The binder covered a surface of protoporphyrinogen oxidase from Actinomycetes built from a largely hydrophobic helical face, the ends of neighbouring strands, and loops rich in hydrogen-bonding groups. The binding effects described here, like the structures behind them, were computed and not measured.

Target sequence: MATICICYGTTDGQTAEVAEYVAAGIRELGHVARVVDLKDPADVALDGVDAVLVGASIHMNSHASYVVNFVKANLTTLRSLPSAFVSVSLSAYGDPARATGYIEQFCAQTGWQPNASIAVAGALRYTRYGVVKRGLMKQVAREKNLSTDTSVDAVYTDWDAVSAFTRDFISKIAVRT

Starting minibinder (63 residues): MSKYQQFLRSLSEDEFAEVVAEAQTTDDFSDAELAEIYDEAKRRGNKRILSSLTDFLADRFGQ

Here is the predicted structure of the unmutated complex.
């Protein structure tokens, strides 16, 4: 039995949902999962954890700066533990080179080389958008040949891939302990 | 036509490209301003600018 910390940054909540999905998978495998929102830093504690997974979404063509800063501030600890990175972007659906580029940029910015990484597709959360953003994102979706039905959310996250990544990461921790 | 849209339409291609680059590097643009910049990019027909801005907005708001 291991304790895994899942530390995430999110803008519109999809990365938080990915983080909770990973946590549920970890718990189903018989381990302890702690889910930490990096916007609430008072709860961040890496003491006594057996592994760390960092999840982040895209802001201004890069991952959010507070996630970059968290990884930099904890780099020694992250290098000493089994670690994984989950990058959430709509580009992970249909443009894997761009999605991989975000991960490479994050690793270069932080100096962190996680043991595993995955690019996970995000969502068009139309029902959460205000009128202006909804209209804009409908046009964006049209250009990318994605859903333009703004009456419902369009989730592109491959949950089976998230589950498989989680099981693979955890299997490598359990063997080591 | 909004005052901002009139401003955008008055720009040269180089000046418009600078606005698009700034929109992708600063958090100073409202959703309405981003929508008007996107509409102007579509009107101008520069496929590189439109593709770049499309990918930016998709990843900015499609998480």
């Amino acid at each position: 039995m291991a304790t895994i910390c899942i530390c995430y940054g999110t803008t519109d909540g999809q990365t938080a949902e990915v983080a909770e999905y990973v946590a549920a998978g970890i718990r189903e495998l018989g381990h302890v999962a702690r889910v930490v929102d990096l916007k609430d830093p008072a709860d961040v504690a890496l003491d006594g954890v057996d592994a760390v997974l960092v999840g982040a979404s895209i802001h201004m063509n890069s991952h959010a700066s507070y996630v970059v800063n968290f990884v930099k501030a904890n780099l020694t600890t992250l290098r000493s533990l089994p670690s994984a990175f989950v990058s959430v972007s709509l580009s992970a659906y249909g443009d894997p080179a761009r999605a991989t580029g975000y991960i490479e940029q994050f690793c270069a910015q932080t100096g962190w080389q996680p043991n595993a990484s995955i690019a996970v597709a995000g969502a068009l959360r139309y029902t959460r958008y205000g009128v202006v953003k909804r209209g804009l994102m409908k046009q964006v979706a049209r250009e990318k040949n994605l859903s333009t039905d703004t009456s419902v959310d369009a989730v592109y996250t491959d949950w089976d891939a998230v589950s498989a990544f989680t099981r693979d990461f955890i299997s490598k921790i359990a063997v080591r302990t | 036509m909004s005052k901002y849209q009139q401003f955008l339409r008055s720009l040269s291609e180089d000046e418009f490209a600078e606005v698009v680059a700034e929109a992708q590097t600063t958090d100073d643009f409202s959703d309405a301003e981003l929508a008007e910049i996107y509409d102007e990019a579509k009107r101008r027909g520069n496929k590189r600018i439109l593709s770049s801005l499309t990918d930016f907005l998709a990843d900015r708001f499609g998480q």

At the start, the binder's third and fourth helices lay against the target helix running from V132 to K144, and its C-terminal tail reached target S57 and A123. Mutations always refer to the binder.

## Candidate 1

The main point about L34->M/A35->I/T54->L/D59->E was that it greatly weakened the predicted interaction relative to the starting design. No reliable pose emerged. Binder D59 had hydrogen-bonded to target S91, Y102 and the backbone of L90 and S91, and formed a salt bridge with R98. Glutamate keeps the charge but may be too long for that network, although the other mutations could also have been responsible.

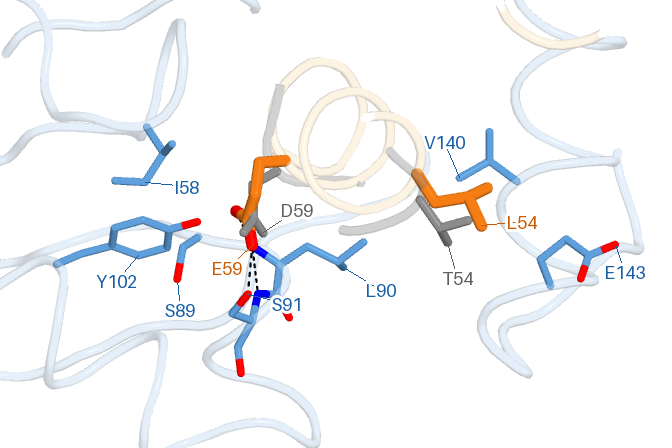
D59->E and T54->L near target S91, Y102 and V140, with old side chains gray, new ones orange and target residues blue. Throughout, dashed lines are the polar contacts of just the one model drawn; the text goes by what most predictions agree on, which may be fewer bonds.

## Candidate 2

Q24->P/D31->E/L57->F/Q63->V, compared with the starting design, produced much looser predicted binding. Binder Q63 had hydrogen-bonded to target T11, S57 and the backbone of I58 and A123. Valine, which has no polar side-chain atoms, merely rested against S57, V88 and S89. Proline also gave up the hydrogen bond to target N61, so lost polar pairing was a plausible cause.

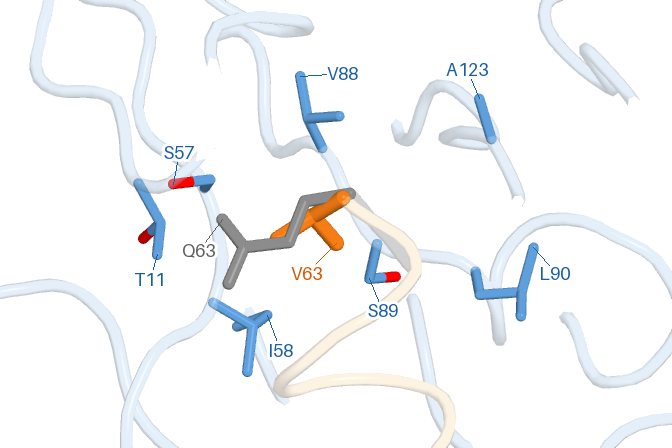
Q63->V among target T11, S57, V88 and S89.

## Candidate 3

With T26->K/A32->Q in place, predicted binding rose, and this candidate became the best design so far. Glutamine reached far enough to pack against target V132, which alanine had only grazed, and binder D27 gained packing against target H59. Lysine, like threonine before it, only skimmed target M60. The added packing may have helped, but the two mutations were not separated.

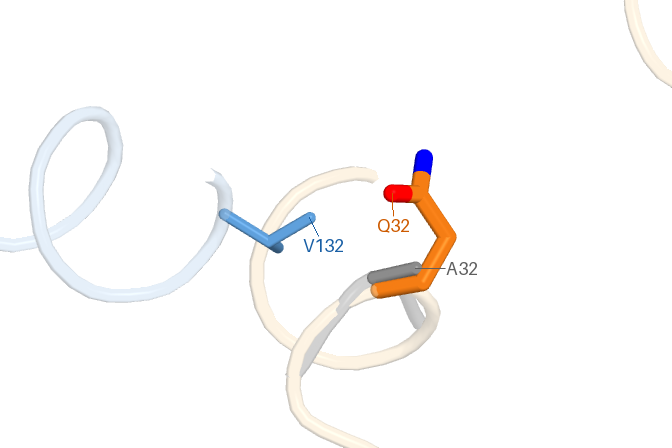
A32->Q beside target V132.

## Candidate 4

It seemed that K26->H/L34->R left predicted affinity far below that of candidate 3. Both positions remained marginal to the interface, with histidine brushing target M60 and arginine brushing M60 and L136, so the contacts did not explain the drop. One possibility was that L34 supported the binder's own hydrophobic core, where a charge would be costly.

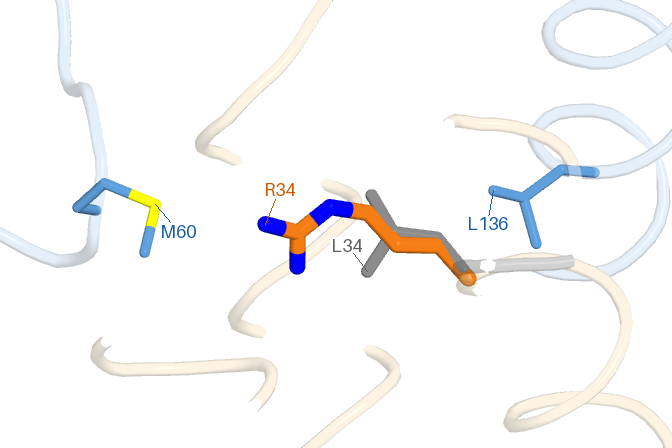
L34->R near target M60 and L136.

## Candidate 5

The notable thing about K26->M/L34->K/Y38->R/K42->E was that it sharply weakened the modelled interaction. The complex could not be modelled with confidence. Binder Y38 had covered target L136, Q139 and V140, and K42 had hydrogen-bonded to Q139. Placing a charge over that mostly nonpolar patch may have hurt, as may the loss of L34.

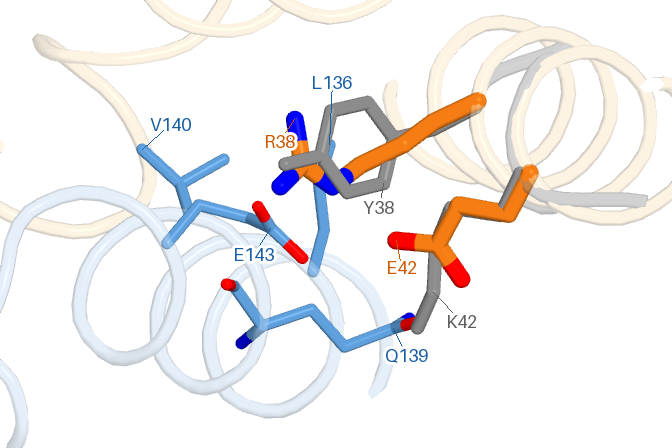
Y38->R and K42->E, overlaid on the earlier design's pose, near target L136, Q139, V140 and E143.

## Candidate 6

A23->S/K26->E/A58->V/R60->E, set against the best design so far, gave looser predicted binding. Glutamate at binder position 60 kept contact with target H59 but traded packing on M60 for a hydrogen bond to its backbone. Valine retained alanine's partners, target L90 and K144, while binder T54 shifted from target V140 and K144 to E143. That shift or the two charge reversals could have contributed.

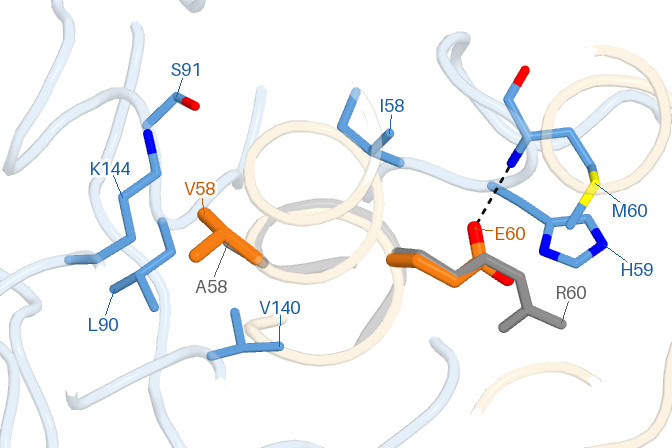
A58->V and R60->E with target H59, M60, L90 and K144.

## Candidate 7

With D27->Y/D31->N/Q32->A/R60->G in place, computed binding fell steeply. Binder D27 and R60 had both hydrogen-bonded to and packed against target H59, and neither replacement did so. Alanine gave up the packing on target V132, and asparagine lost K133. Glycine made a backbone bond to target M60, but its flexibility may have unsettled the fourth helix, since nearby backbone bonds to target Y129 and A123 disappeared.

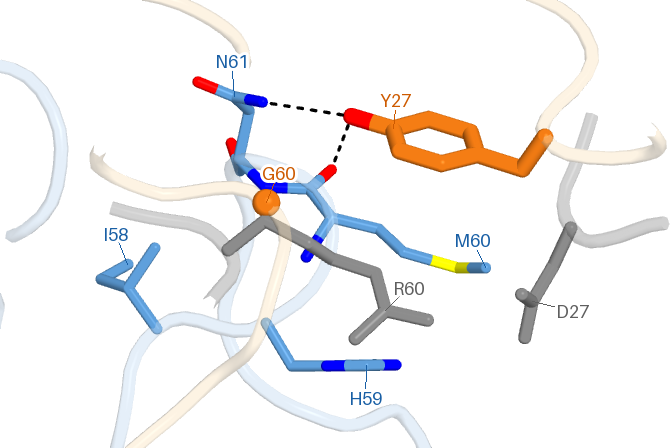
D27->Y and R60->G beside target H59, M60 and N61.

## Candidate 8

Q24->I/Y38->H/T54->L/F56->G appeared to leave predicted affinity much lower. The smaller histidine no longer reached target V140, and leucine exchanged target K144 for Q139 and E143. Glycine removed the ring that had lain on target M60 and N61. New backbone hydrogen bonds formed with that loop but apparently did not make up for the lost aromatic packing.

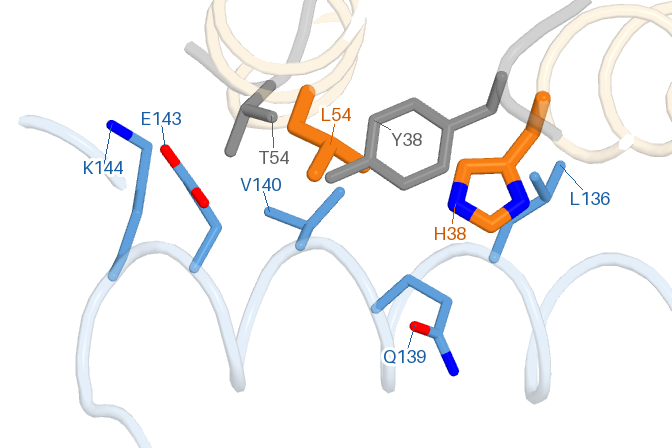
T54->L and Y38->H along target L136, Q139, V140, E143 and K144.

## Candidate 9

What mattered about Q32->S/Y38->H/L57->V/Q63->N was that it greatly weakened the predicted interaction. Asparagine preserved much of glutamine's hydrogen bonding but lost the backbone link to target A123. Histidine again missed target V140, serine only grazed V132, and valine still touched L136 and V140 with less bulk. Four smaller side chains together probably left the interface underfilled.

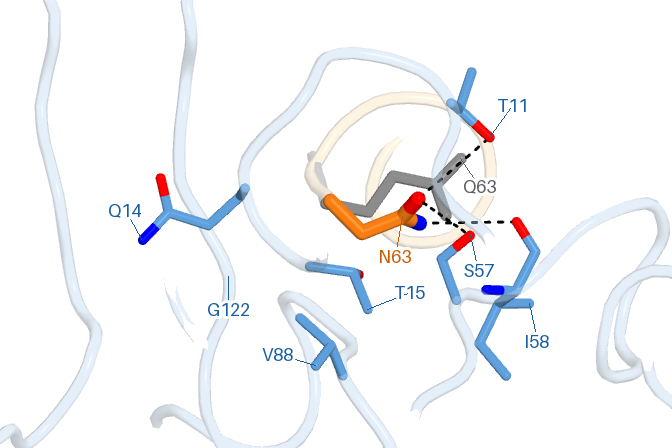
Q63->N among target T11, S57, I58 and V88.

## Candidate 10

K42->S/L50->K/T54->Q/F61->H, compared with candidate 3, produced far looser modelled binding. Lysine gained a salt bridge and glutamine a hydrogen bond, both with target E143. However, position 54 lost its packing on target V140 and K144, and serine lost Q139. Histidine still met target K133 and M137, but without the backbone bond to Y129. Exposed polar pairs compete with water and may have been poor compensation for nonpolar packing.

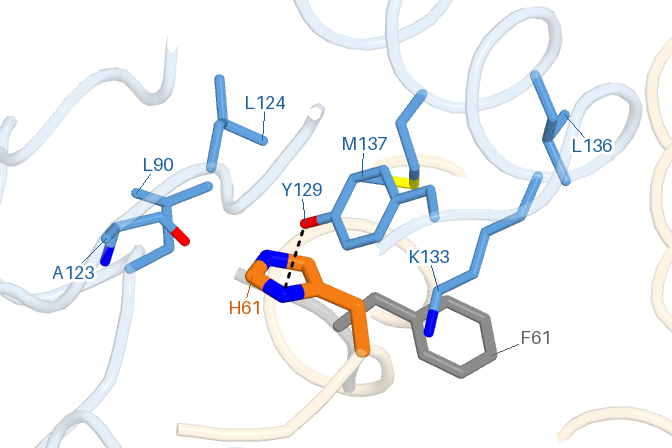
F61->H near target Y129, K133 and M137.

## Candidate 11

With T54->I/A58->W/D59->M/F61->W in place, predicted binding dropped sharply. Tryptophan at position 58 added contacts with target L124, L146 and Y156, and the one at 61 packed on Y129 in place of the backbone bond. Methionine, however, kept none of aspartate's hydrogen bonds or its salt bridge and simply lay against target R98. The loss of that network, perhaps with crowding from the large rings, seemed to outweigh the wider contact.

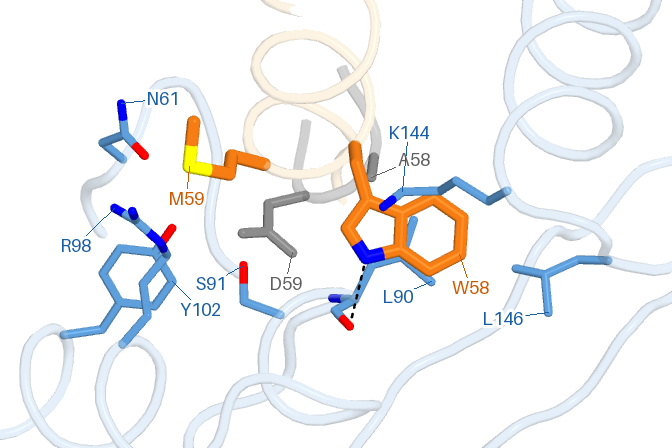
D59->M and A58->W with target L90, S91, R98, Y102 and L146.

## Candidate 12

It seemed that D31->M/A35->E/L50->M/F61->N left expected affinity much lower. Asparagine kept phenylalanine's partners, target Y129, K133 and M137, and positions 31 and 35 each gained one, so lost contacts explained little. Chemistry offered a likelier reason: a small amide replaced a nonpolar ring against target M137, and a carboxylate now lay against hydrophobic V132 and L136.

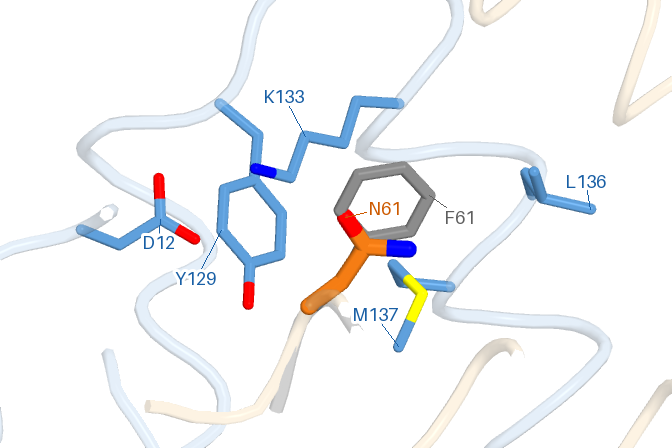
F61->N beside target Y129, K133 and M137.

## Candidate 13

The point to note about D31->L/D39->W/F56->H/D59->M was that it severely weakened the computed interaction. No dependable binding arrangement was found. The mutations removed the aspartates that had bonded to target Q139 and to S91, R98 and Y102, and put a more polar ring where phenylalanine had packed on target M60. This fitted a need for D59 without isolating it.

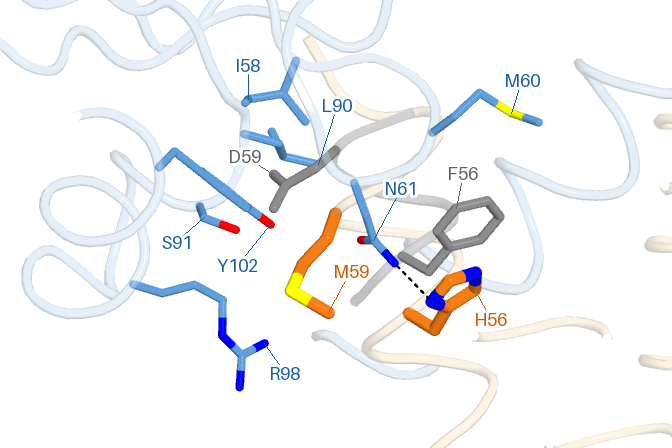
D59->M and F56->H near target M60, N61, S91, R98 and Y102.

## Candidate 14

E18->A/T25->S/E36->D/R60->K, compared with candidate 3, produced tighter predicted binding and was carried forward as the best design so far. Lysine kept the positive charge and the packing on target M60 but lost arginine's contacts with H59. Positions 18 and 36 had no lasting target contact, and 25 still only brushed M60. The contacts did not explain the gain, which may have arisen within the binder's fold.

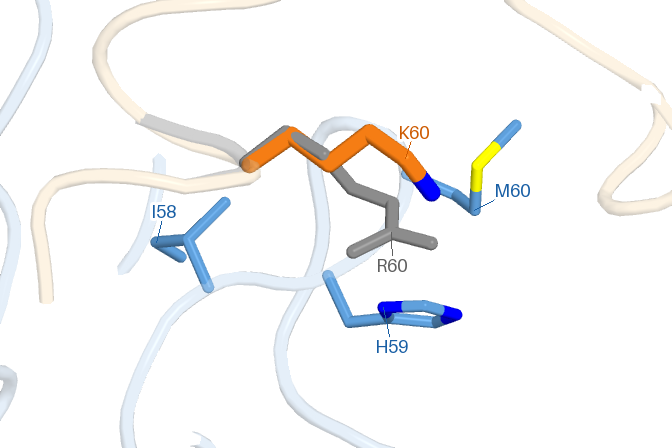
R60->K beside target I58, H59 and M60.

## Candidate 15

With D31->M/D55->Q/A58->E/G62->T in place, predicted binding fell far below that of candidate 14. Glutamine ended the like-charge approach to target D95, glutamate took over the salt bridge with K144, and threonine packed on L90 and L124. Yet binder D59 lost its bonds to the backbone of target L90 and S91. The larger side chains at 58 and 62 may have pushed it out of position.

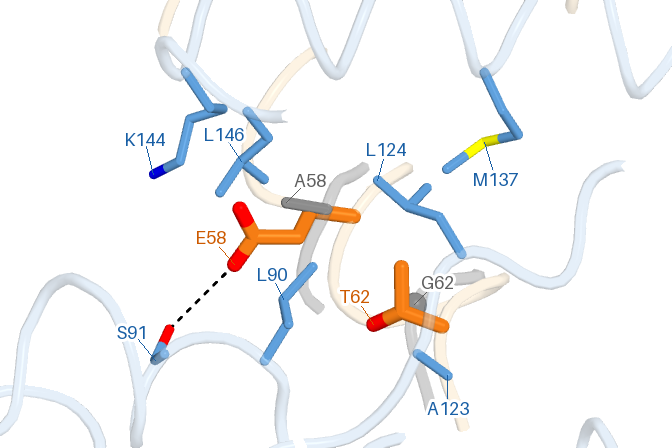
G62->T and A58->E among target L90, A123, L124 and K144.

## Candidate 16

A35->M/K42->W/L50->N/K60->Y appeared to leave predicted affinity lower than that of the best design so far. Methionine added packing on target V132 and G135, and tyrosine on H59, while tryptophan exchanged the Q139 hydrogen bond for packing on E143. Binder F61 and G62 lost their backbone bonds to target Y129 and A123 as the tail found other partners, a rearrangement that may have cancelled the gains.

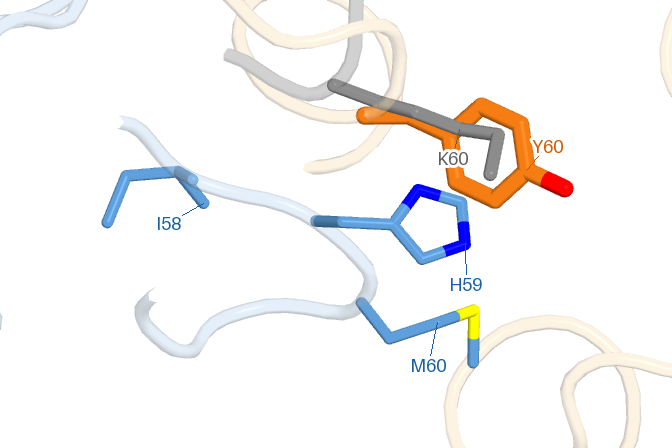
K60->Y next to target I58, H59 and M60.

## The resulting design

Candidate 14 was the best overall. It carried E18->A/T25->S/T26->K/A32->Q/E36->D/R60->K, had a confidently modelled interface, and was predicted to bind better than the starting design.

Final sequence: MSKYQQFLRSLSEDEFAAVVAEAQSKDDFSDQELADIYDEAKRRGNKRILSSLTDFLADKFGQ

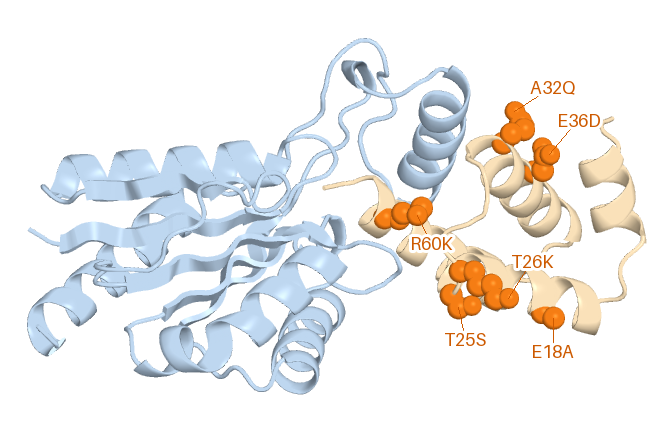
The final complex, with the target pale blue, the binder pale orange and side chains that differ from the start as orange spheres.

## What the predictions favored

Because mutations always came in groups, each preference was an inference. At the polar site, the predictions favored a short carboxylate at binder position 59, facing target S91, R98 and Y102. They also favored small A58 and G62 nearby, and a glutamine at 63 bonding to target T11, S57, I58 and A123.

Along the target helix, they favored nonpolar packing from binder A35, Y38, L57 and F61 against target L136, M137 and V140, with compact T54 beside them. Binder Q32 covered target V132, and D39 and K42 bonded to Q139. At the target's H59 to N61 loop, the preferred binder residues were D27, aromatic F56 and a positively charged side chain at 60.

The changes to avoid were replacing binder D59 or L34, putting charged or small polar groups on the hydrophobic face, introducing glycine into the fourth helix, and adding bulk that disturbed the backbone bonds near the tail. Extra contacts alone did not assure better predicted binding, and both gains came from modest changes that left the central contacts largely intact.